Notebook: a minibinder for a Bacteroidales HEPN domain-containing protein

Target, HEPN domain-containing protein from Bacteroidales (possibly one domain of a longer protein): MKYKSEENFKAANLLITNNMYAASIHCSYYSCFQLSKYLLKALYDIDYATQESESSGKDSHYYVINEISNKIDPISHIAYIDYNSFIAKLKKLRKKADYSVEAILEEEAVKAYQWADKVMTILNTKH
Starting binder, a 65-residue minibinder: MSRIERRIERLLSRRSPEEAPLFRAVRERRAAGDSRDVIRFAFNYAAQHDIDDDVIDELREILRA

Predicted starting complex, target first:
């Protein structure tokens, strides 16, 4: 999961330089989501089968985001607030990029990448 | 009334009725006594209900202060 996250983060930037803005936003969001899943497993012993089981019947990303948020808060309450705000904006924009008929602007893809960079920095800070 | 509650009310007073449910729900969860639940609920609600990025940014600044 960690290497998939790293690949998506690199791909998001490359896709912007190739004018593939919707795909870039998709990769920006999933880089953050996949790293969150990895850390739950690697640092907090919540395996992927458990994460999948807890995610059934709801917003499938809600369990992962909430669980990693709960691990961030004791380390830094500011980082907890920032994680939740940036991931919320990424999640909204990813839904637009994946499902809206509207064209996705370069500035939207650039913003998503910047938000993802902030999230990745928070998640890579020592736990 | 806490400082955070006053700032949320100020934000609420500047927002349209369509945004009021978000801030009412934030206030109610704070009254229940778990600030982590308030933050998590607010941003999850904002993502699910397509709340404007400017509102999310302002909420973030209020909560960080």
């Amino acid at each position: 999961m960690k290497y998939k996250s790293e690949e998506n983060f690199k791909a998001a930037n490359l896709l912007i330089t190739n004018n593939m803005y919707a795909a870039s936003i998709h990769c920006s969001y999933y880089s953050c989501f996949q790293l969150s899943k990895y850390l739950l497993k690697a640092l907090y012993d919540i395996d992927y089968a458990t994460q999948e089981s807890e995610s059934s019947g709801k917003d499938s990303h809600y369990y992962v985001i909430n669980e990693i948020s709960n691990k961030i808060d004791p380390i830094s309450h500011i980082a907890y607030i920032d994680y939740n705000s940036f991931i919320a904006k990424l999640k909204k924009l990813r839904k637009k990029a994946d499902y809206s008929v509207e064209a996705i602007l370069e500035e939207e893809a650039v913003k998503a990448y910047q938000w993802a960079d902030k999230v990745m920095t928070i998640l890579n800070t020592k736990h | 009334m806490s400082r955070i509650e006053r700032r949320i009310e100020r934000l609420l007073s500047r927002r349209s009725p369509e945004e009021a449910p978000l801030f009412r729900a934030v206030r109610e969860r704070r009254a229940a006594g778990d600030s982590r639940d308030v933050i998590r609920f607010a941003f999850n609600y904002a993502a699910q209900h397509d709340i404007d990025d400017d509102v999310i940014d302002e909420l973030r600044e209020i909560l960080r202060a």

The structures and the outcomes below were all computed, not measured, so whether any of these designs really binds is unknown.

The site on the target is mostly helical, with D59 in a loop. Its polar part holds Y62, N66, N70, D73 and Y80. Beside it lie I81, D82, S85 and F86, and beyond them a basic stretch, K89, K91, K92 and K95. The starting binder met this surface with its third and fourth helices. On helix 3, R36 paired with target D73, I39 lay against Y80 and I81, R40 reached N66 and N70, and F43 sat on N84 and S85. On helix 4, binder D53 and D57 faced target lysines, while R60 and R64 faced target D82. Each round below was compared with the working design, meaning the best one so far.

Round 1. The edit was I39V, on binder helix 3, where I39 rested on target Y80 and I81. The edit is predicted to improve binding, and V39 entered the working design. V39 kept both contacts and added one with target N84. A slightly smaller hydrophobic side chain may simply fit this spot better.

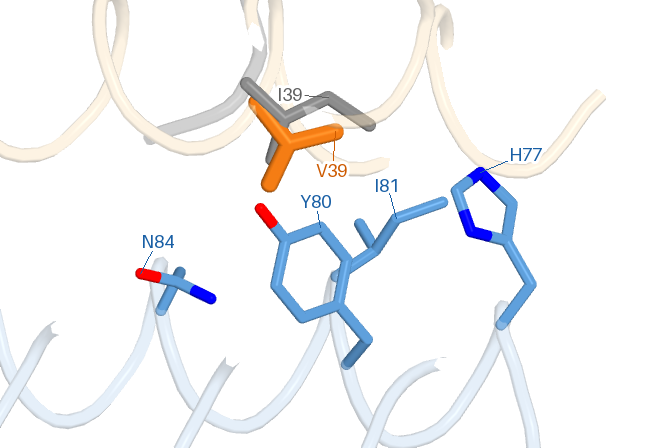
Binder edit I39V, old side chain gray and new one orange, with target residues H77, Y80, I81 and N84 in blue. Each close-up shows one of several predicted models, with close polar atoms joined by dashes; the text counts only contacts that most of the models share.

Round 2. Four edits came together: S35P, A47K, I51N and R64M. S35 only grazed target H77, and A47 lay against A88. I51 gave a backbone H-bond to K92, and R64 contacted I78 and I81 and formed a salt bridge with D82. The modelled interaction became far weaker, and the working design stayed as it was. The model no longer placed the binder reliably, so no new contacts can be read. A47K put a positive charge near target lysines and R64M removed the partner of D82; either could have hurt, but the round cannot separate them.

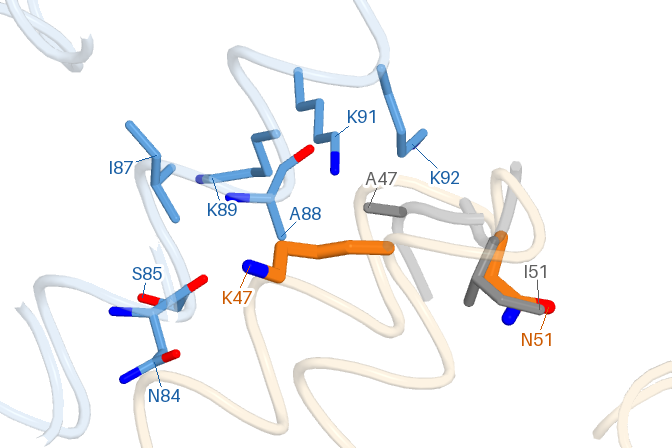
Binder edits A47K and I51N, laid onto the earlier design's pose, with target residues N84, S85, I87, A88, K89, K91 and K92.

Round 3. S13R and S35R were made together. S13, on helix 1, was away from the target; S35, at the start of helix 3, had only a marginal contact with target H77. Binding is predicted to improve, and both arginines were carried forward. R35 now lay firmly against H77, while R13 still touched nothing on the target. The longer side chain at 35 probably helped by reaching H77, though S13R was never tested apart from it.

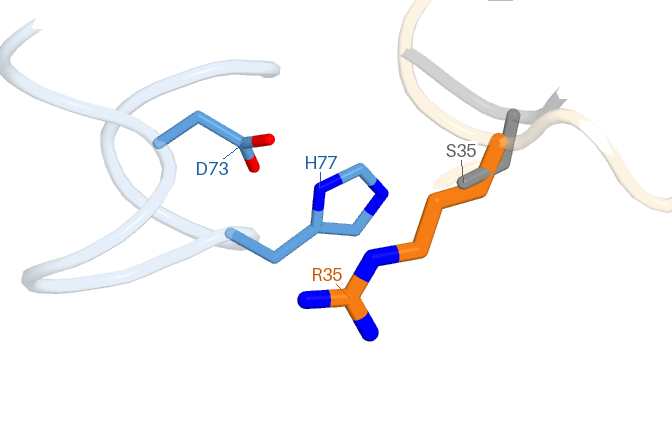
Binder edit S35R, with target residues D73 and H77.

Round 4. L22M changed a helix 2 residue with no contact to the target. It is predicted to impair binding, so L22 was kept. M22 did not touch the target either, and the interface contacts do not explain the loss. An effect on the binder's own packing is possible but was not shown.

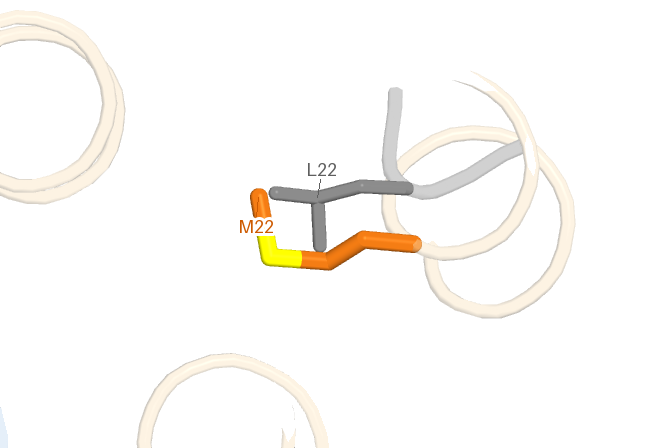
Binder edit L22M, with no target residue close enough to be drawn.

Round 5. F43M was a single edit in the middle of helix 3, where F43 covered target N84 and S85. The modelled interaction weakened greatly, and F43 stayed. M43 touched the same two residues, so the list of contacts does not account for the drop. What did change is the aromatic ring, replaced by a flexible chain, and that is the likeliest reason.

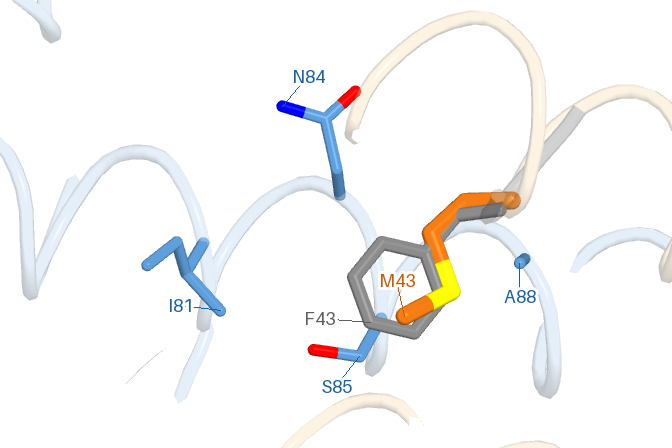
Binder edit F43M, with target residues I81, N84, S85 and A88.

Round 6. The edits were L12A, R15K, A25G and Q48D. None of the four original residues had a steady contact with the target; the first three sit in or near helices 1 and 2, and Q48 lies at the end of helix 3. Together they are predicted to improve binding, and all four were carried forward. D48 came close to target D59, a pairing of like charges that should not help by itself. The contacts leave the gain unexplained, and it cannot be assigned to any one edit.

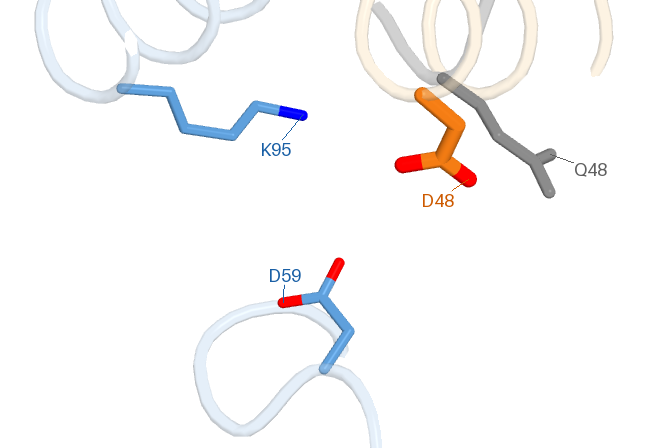
Binder edit Q48D, with target residues D59 and K95.

Round 7. R40N was tried alone. R40 lay along target N66 and formed an H-bond with N70. This edit is expected to weaken binding, and R40 remained in the working design. N40 kept the H-bond to N70 and gained one to Y80, but lost the contact with N66. The shorter side chain probably gives up more reach than the new H-bond repays.

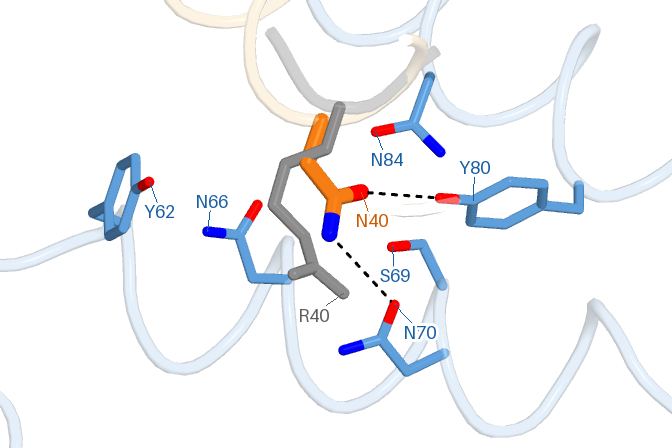
Binder edit R40N, with target residues Y62, N66, S69, N70, Y80 and N84.

Round 8. A46Y, D50R, I56A and R60Y were combined. A46 and D50 had only slight contact with target K92, I56 covered S85 and K89, and R60 lay over I81, D82, S85 and F86. Predicted binding was about level, and the edits were not kept. Y46 gained contacts with A88, K89 and K92, and Y60 formed an H-bond with D82. Against that, A56 no longer touched the target and binder D53 lost its salt bridge with K92. Gains and losses may have cancelled.

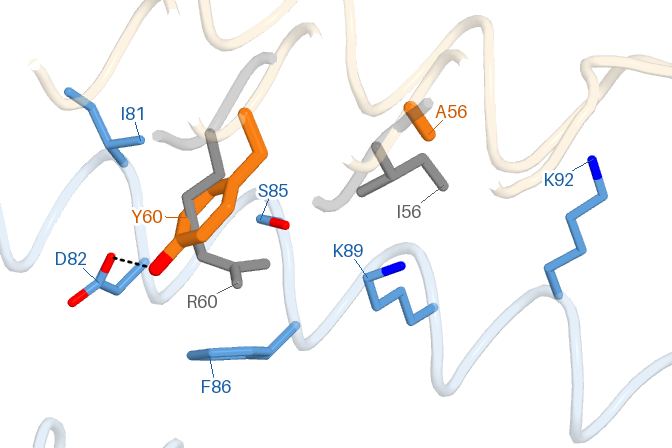
Binder edits R60Y and I56A, with target residues I81, D82, S85, F86, K89 and K92.

Round 9. V39Y and D50Y were made together. V39 sat against target Y80, I81 and N84, while D50 had slight contact with K92. The pair is predicted to impair binding severely, and it was dropped. The binder could not be placed with confidence, so its contacts are unknown. Tyrosine may be too bulky for position 39, but D50Y could share the blame.

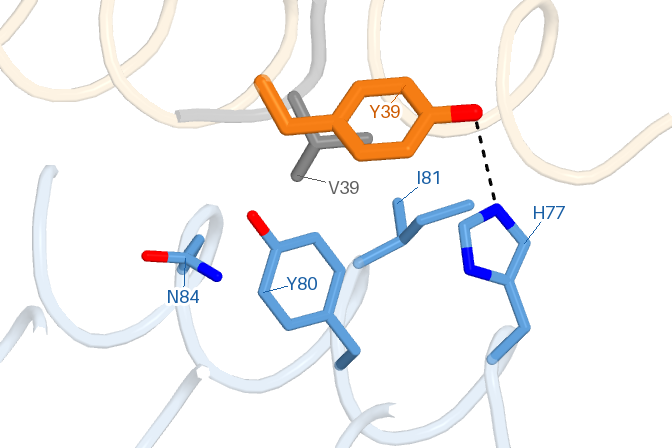
Binder edit V39Y, with target residues H77, Y80, I81 and N84.

Round 10. The edits were F43W, D48N, D50F and R60A. F43 covered target N84 and S85, D48 was near D59, D50 only grazed K92, and R60 spread over I81, D82, S85 and F86. Computed binding fell sharply; the working design was unchanged. There were new contacts: W43 also met A88, N48 formed an H-bond with K95, and F50 lay on K92 and K95. But A60 kept only traces of its old contacts, and binder R36 lost its backbone H-bond to Y80. Those losses may have outweighed the gains, with no single edit identified as the cause.

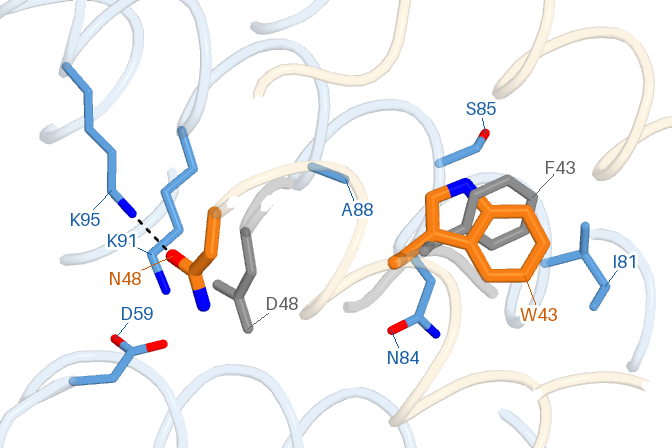
Binder edits F43W and D48N, with target residues D59, I81, N84, S85, A88, K91 and K95.

Round 11. R40Y, N44H, I51L and R60K were tried together. R40 engaged target N66 and N70, N44 engaged Y62 and N66, I51 gave its backbone H-bond to K92, and R60 lay over the I81 to F86 stretch. The prediction barely moved, and the working design was retained. Y40 rested on Y62 and N66, H44 turned to N84, K91 and A88, and L51 kept the backbone H-bond. K60 formed a salt bridge with D82, as its positive charge allows. The set as a whole seems to replace what it removes.

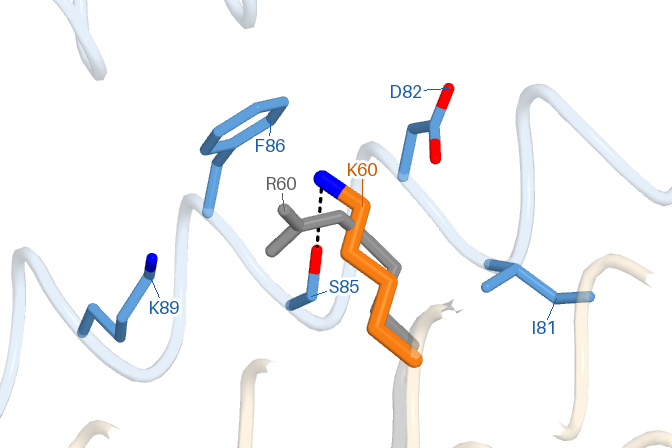
Binder edit R60K, with target residues I81, D82, S85, F86 and K89.

Round 12. R36Y, V39K, R40W and F43V all fell on the target-facing side of helix 3. R36 had a salt bridge with target D73, H-bonds to N70 and its backbone, and a backbone H-bond to Y80; V39, R40 and F43 made the contacts already described. A much weaker interaction was modelled, and none of the four was kept. The pose was too uncertain to give new contacts. Losing the charge at 36 and placing one at the hydrophobic position 39 are both plausible causes.

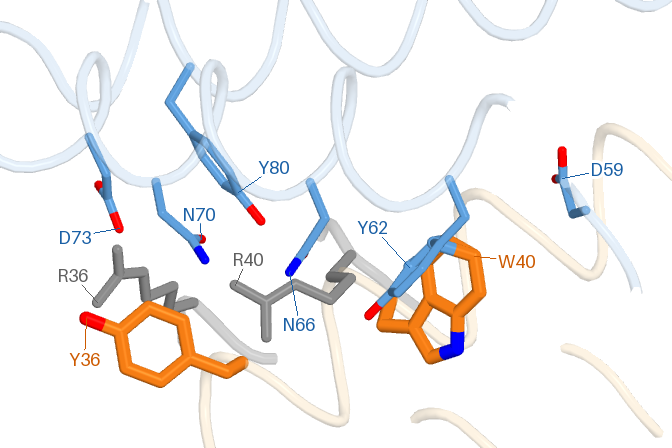
Binder edits R40W and R36Y, with target residues D59, Y62, N66, N70, D73 and Y80.

Round 13. R36Y returned, now with A47I. R36 held the same network around N70, D73 and Y80, while A47 touched A88 and gave a backbone H-bond to K95. Binding is again predicted to be far poorer, and both original residues stayed. Y36 still met all three of its target neighbors, but without the salt bridge to D73, which an uncharged tyrosine cannot form. I47 reached K91 as well as A88, yet the backbone H-bond to K95 was gone. Either loss could matter.

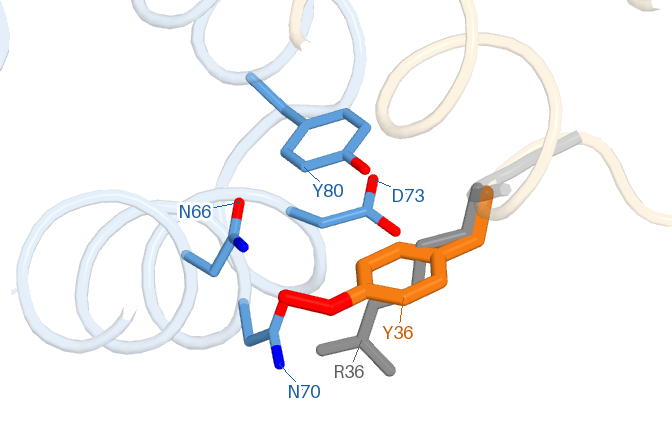
Binder edit R36Y, with target residues N66, N70, D73 and Y80.

Round 14. P21Q altered a helix 2 residue away from the target. No real change was predicted, and P21 was kept. Q21 made no target contact, which fits the flat result; small shifts at R35 and R60 brought no clear benefit.

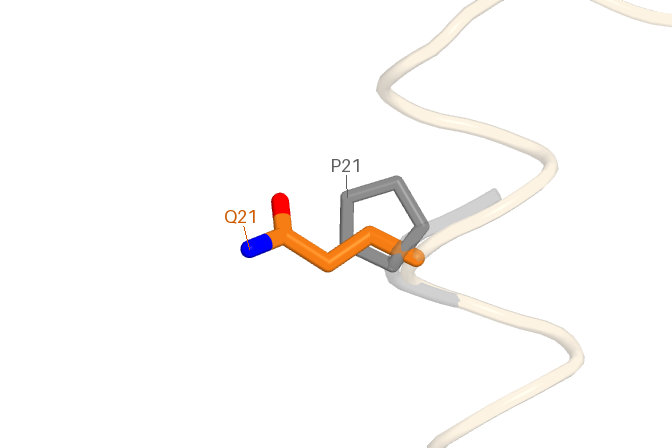
Binder edit P21Q, with no target residue close enough to be drawn.

Round 15. F23L, also on helix 2, replaced another residue that does not meet the target. Predicted binding held steady, and F23 stayed. L23 was equally remote from the target and is still hydrophobic, so little was lost.

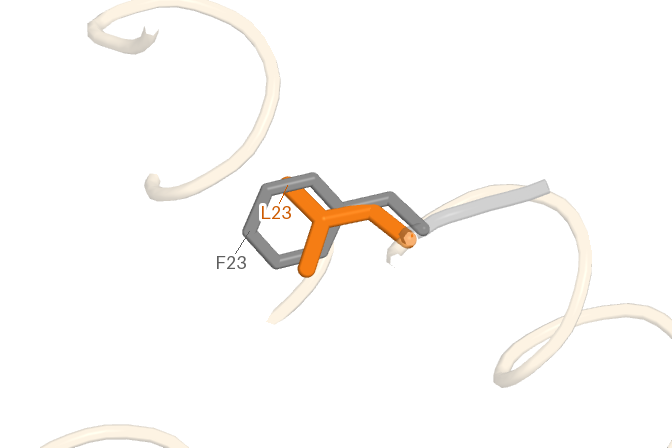
Binder edit F23L, with no target residue close enough to be drawn.

Round 16. D34N removed a negative charge from the loop before helix 3, where D34 had no target contact. The result was about even, and D34 remained. N34 made no contact either, so its charge appears to matter little here.

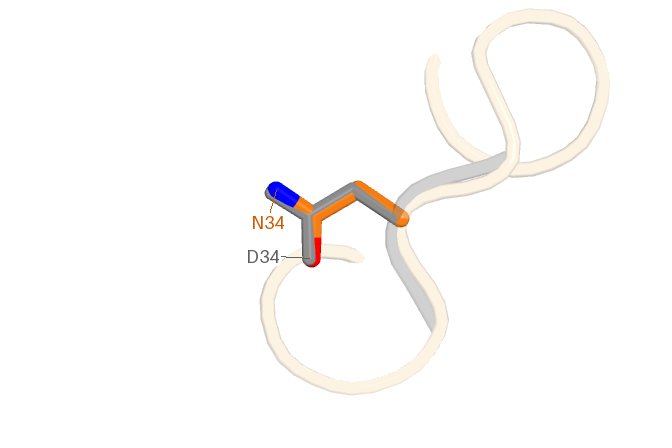
Binder edit D34N, with no target residue close enough to be drawn.

The best design was therefore the one reached in round 6, carrying I39V, S13R, S35R, L12A, R15K, A25G and Q48D. It is predicted to bind far better than the start.

Final binder: MSRIERRIERLARRKSPEEAPLFRGVRERRAAGDRRDVVRFAFNYAADHDIDDDVIDELREILRA

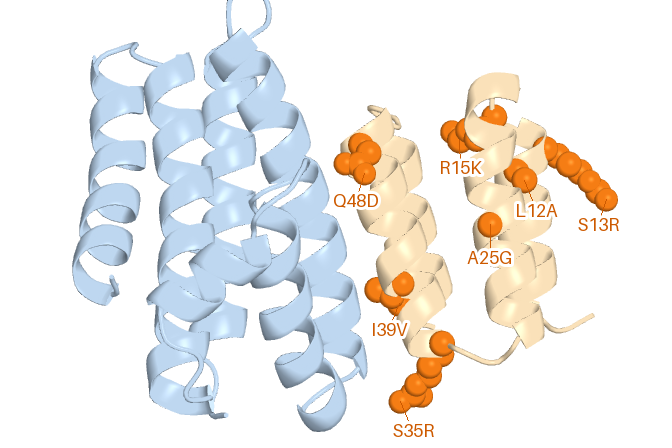
The whole final complex, target pale blue and binder pale orange, with the side chains that differ from the start as orange spheres.

What this target wants from a binder, as far as the predictions go, is a helix 3 that matches its polar and hydrophobic patches in turn. They favor arginine at 36, facing D73 and N70; tyrosine there appeared only in sets that did much worse. Position 39 favors a compact hydrophobic residue, valine over isoleucine, with tyrosine and lysine both suspect. Phenylalanine at 43 has the clearest support, since methionine alone was costly; tryptophan and valine fared badly only in company. Arginine at 40 beat asparagine, though tyrosine was tolerated within a mixed set. A long side chain at 35 that reaches H77 looks useful, and small alanine at 47 looks safer than lysine or isoleucine.

On helix 4, acidic D53 and D57 suit the target's lysines, and R64 suits D82. Position 60 seems to accept arginine, lysine or tyrosine, all able to engage D82, while alanine appeared only in a losing set. Away from the interface, changes at 21, 23 and 34 made little difference, but L22M shows that a residue without target contacts can still matter. The main things to avoid are removing the charge opposite D73, giving up the ring at 43, and adding positive charge beside the target's lysines, the first and last of these being less certain because those edits were never tested alone.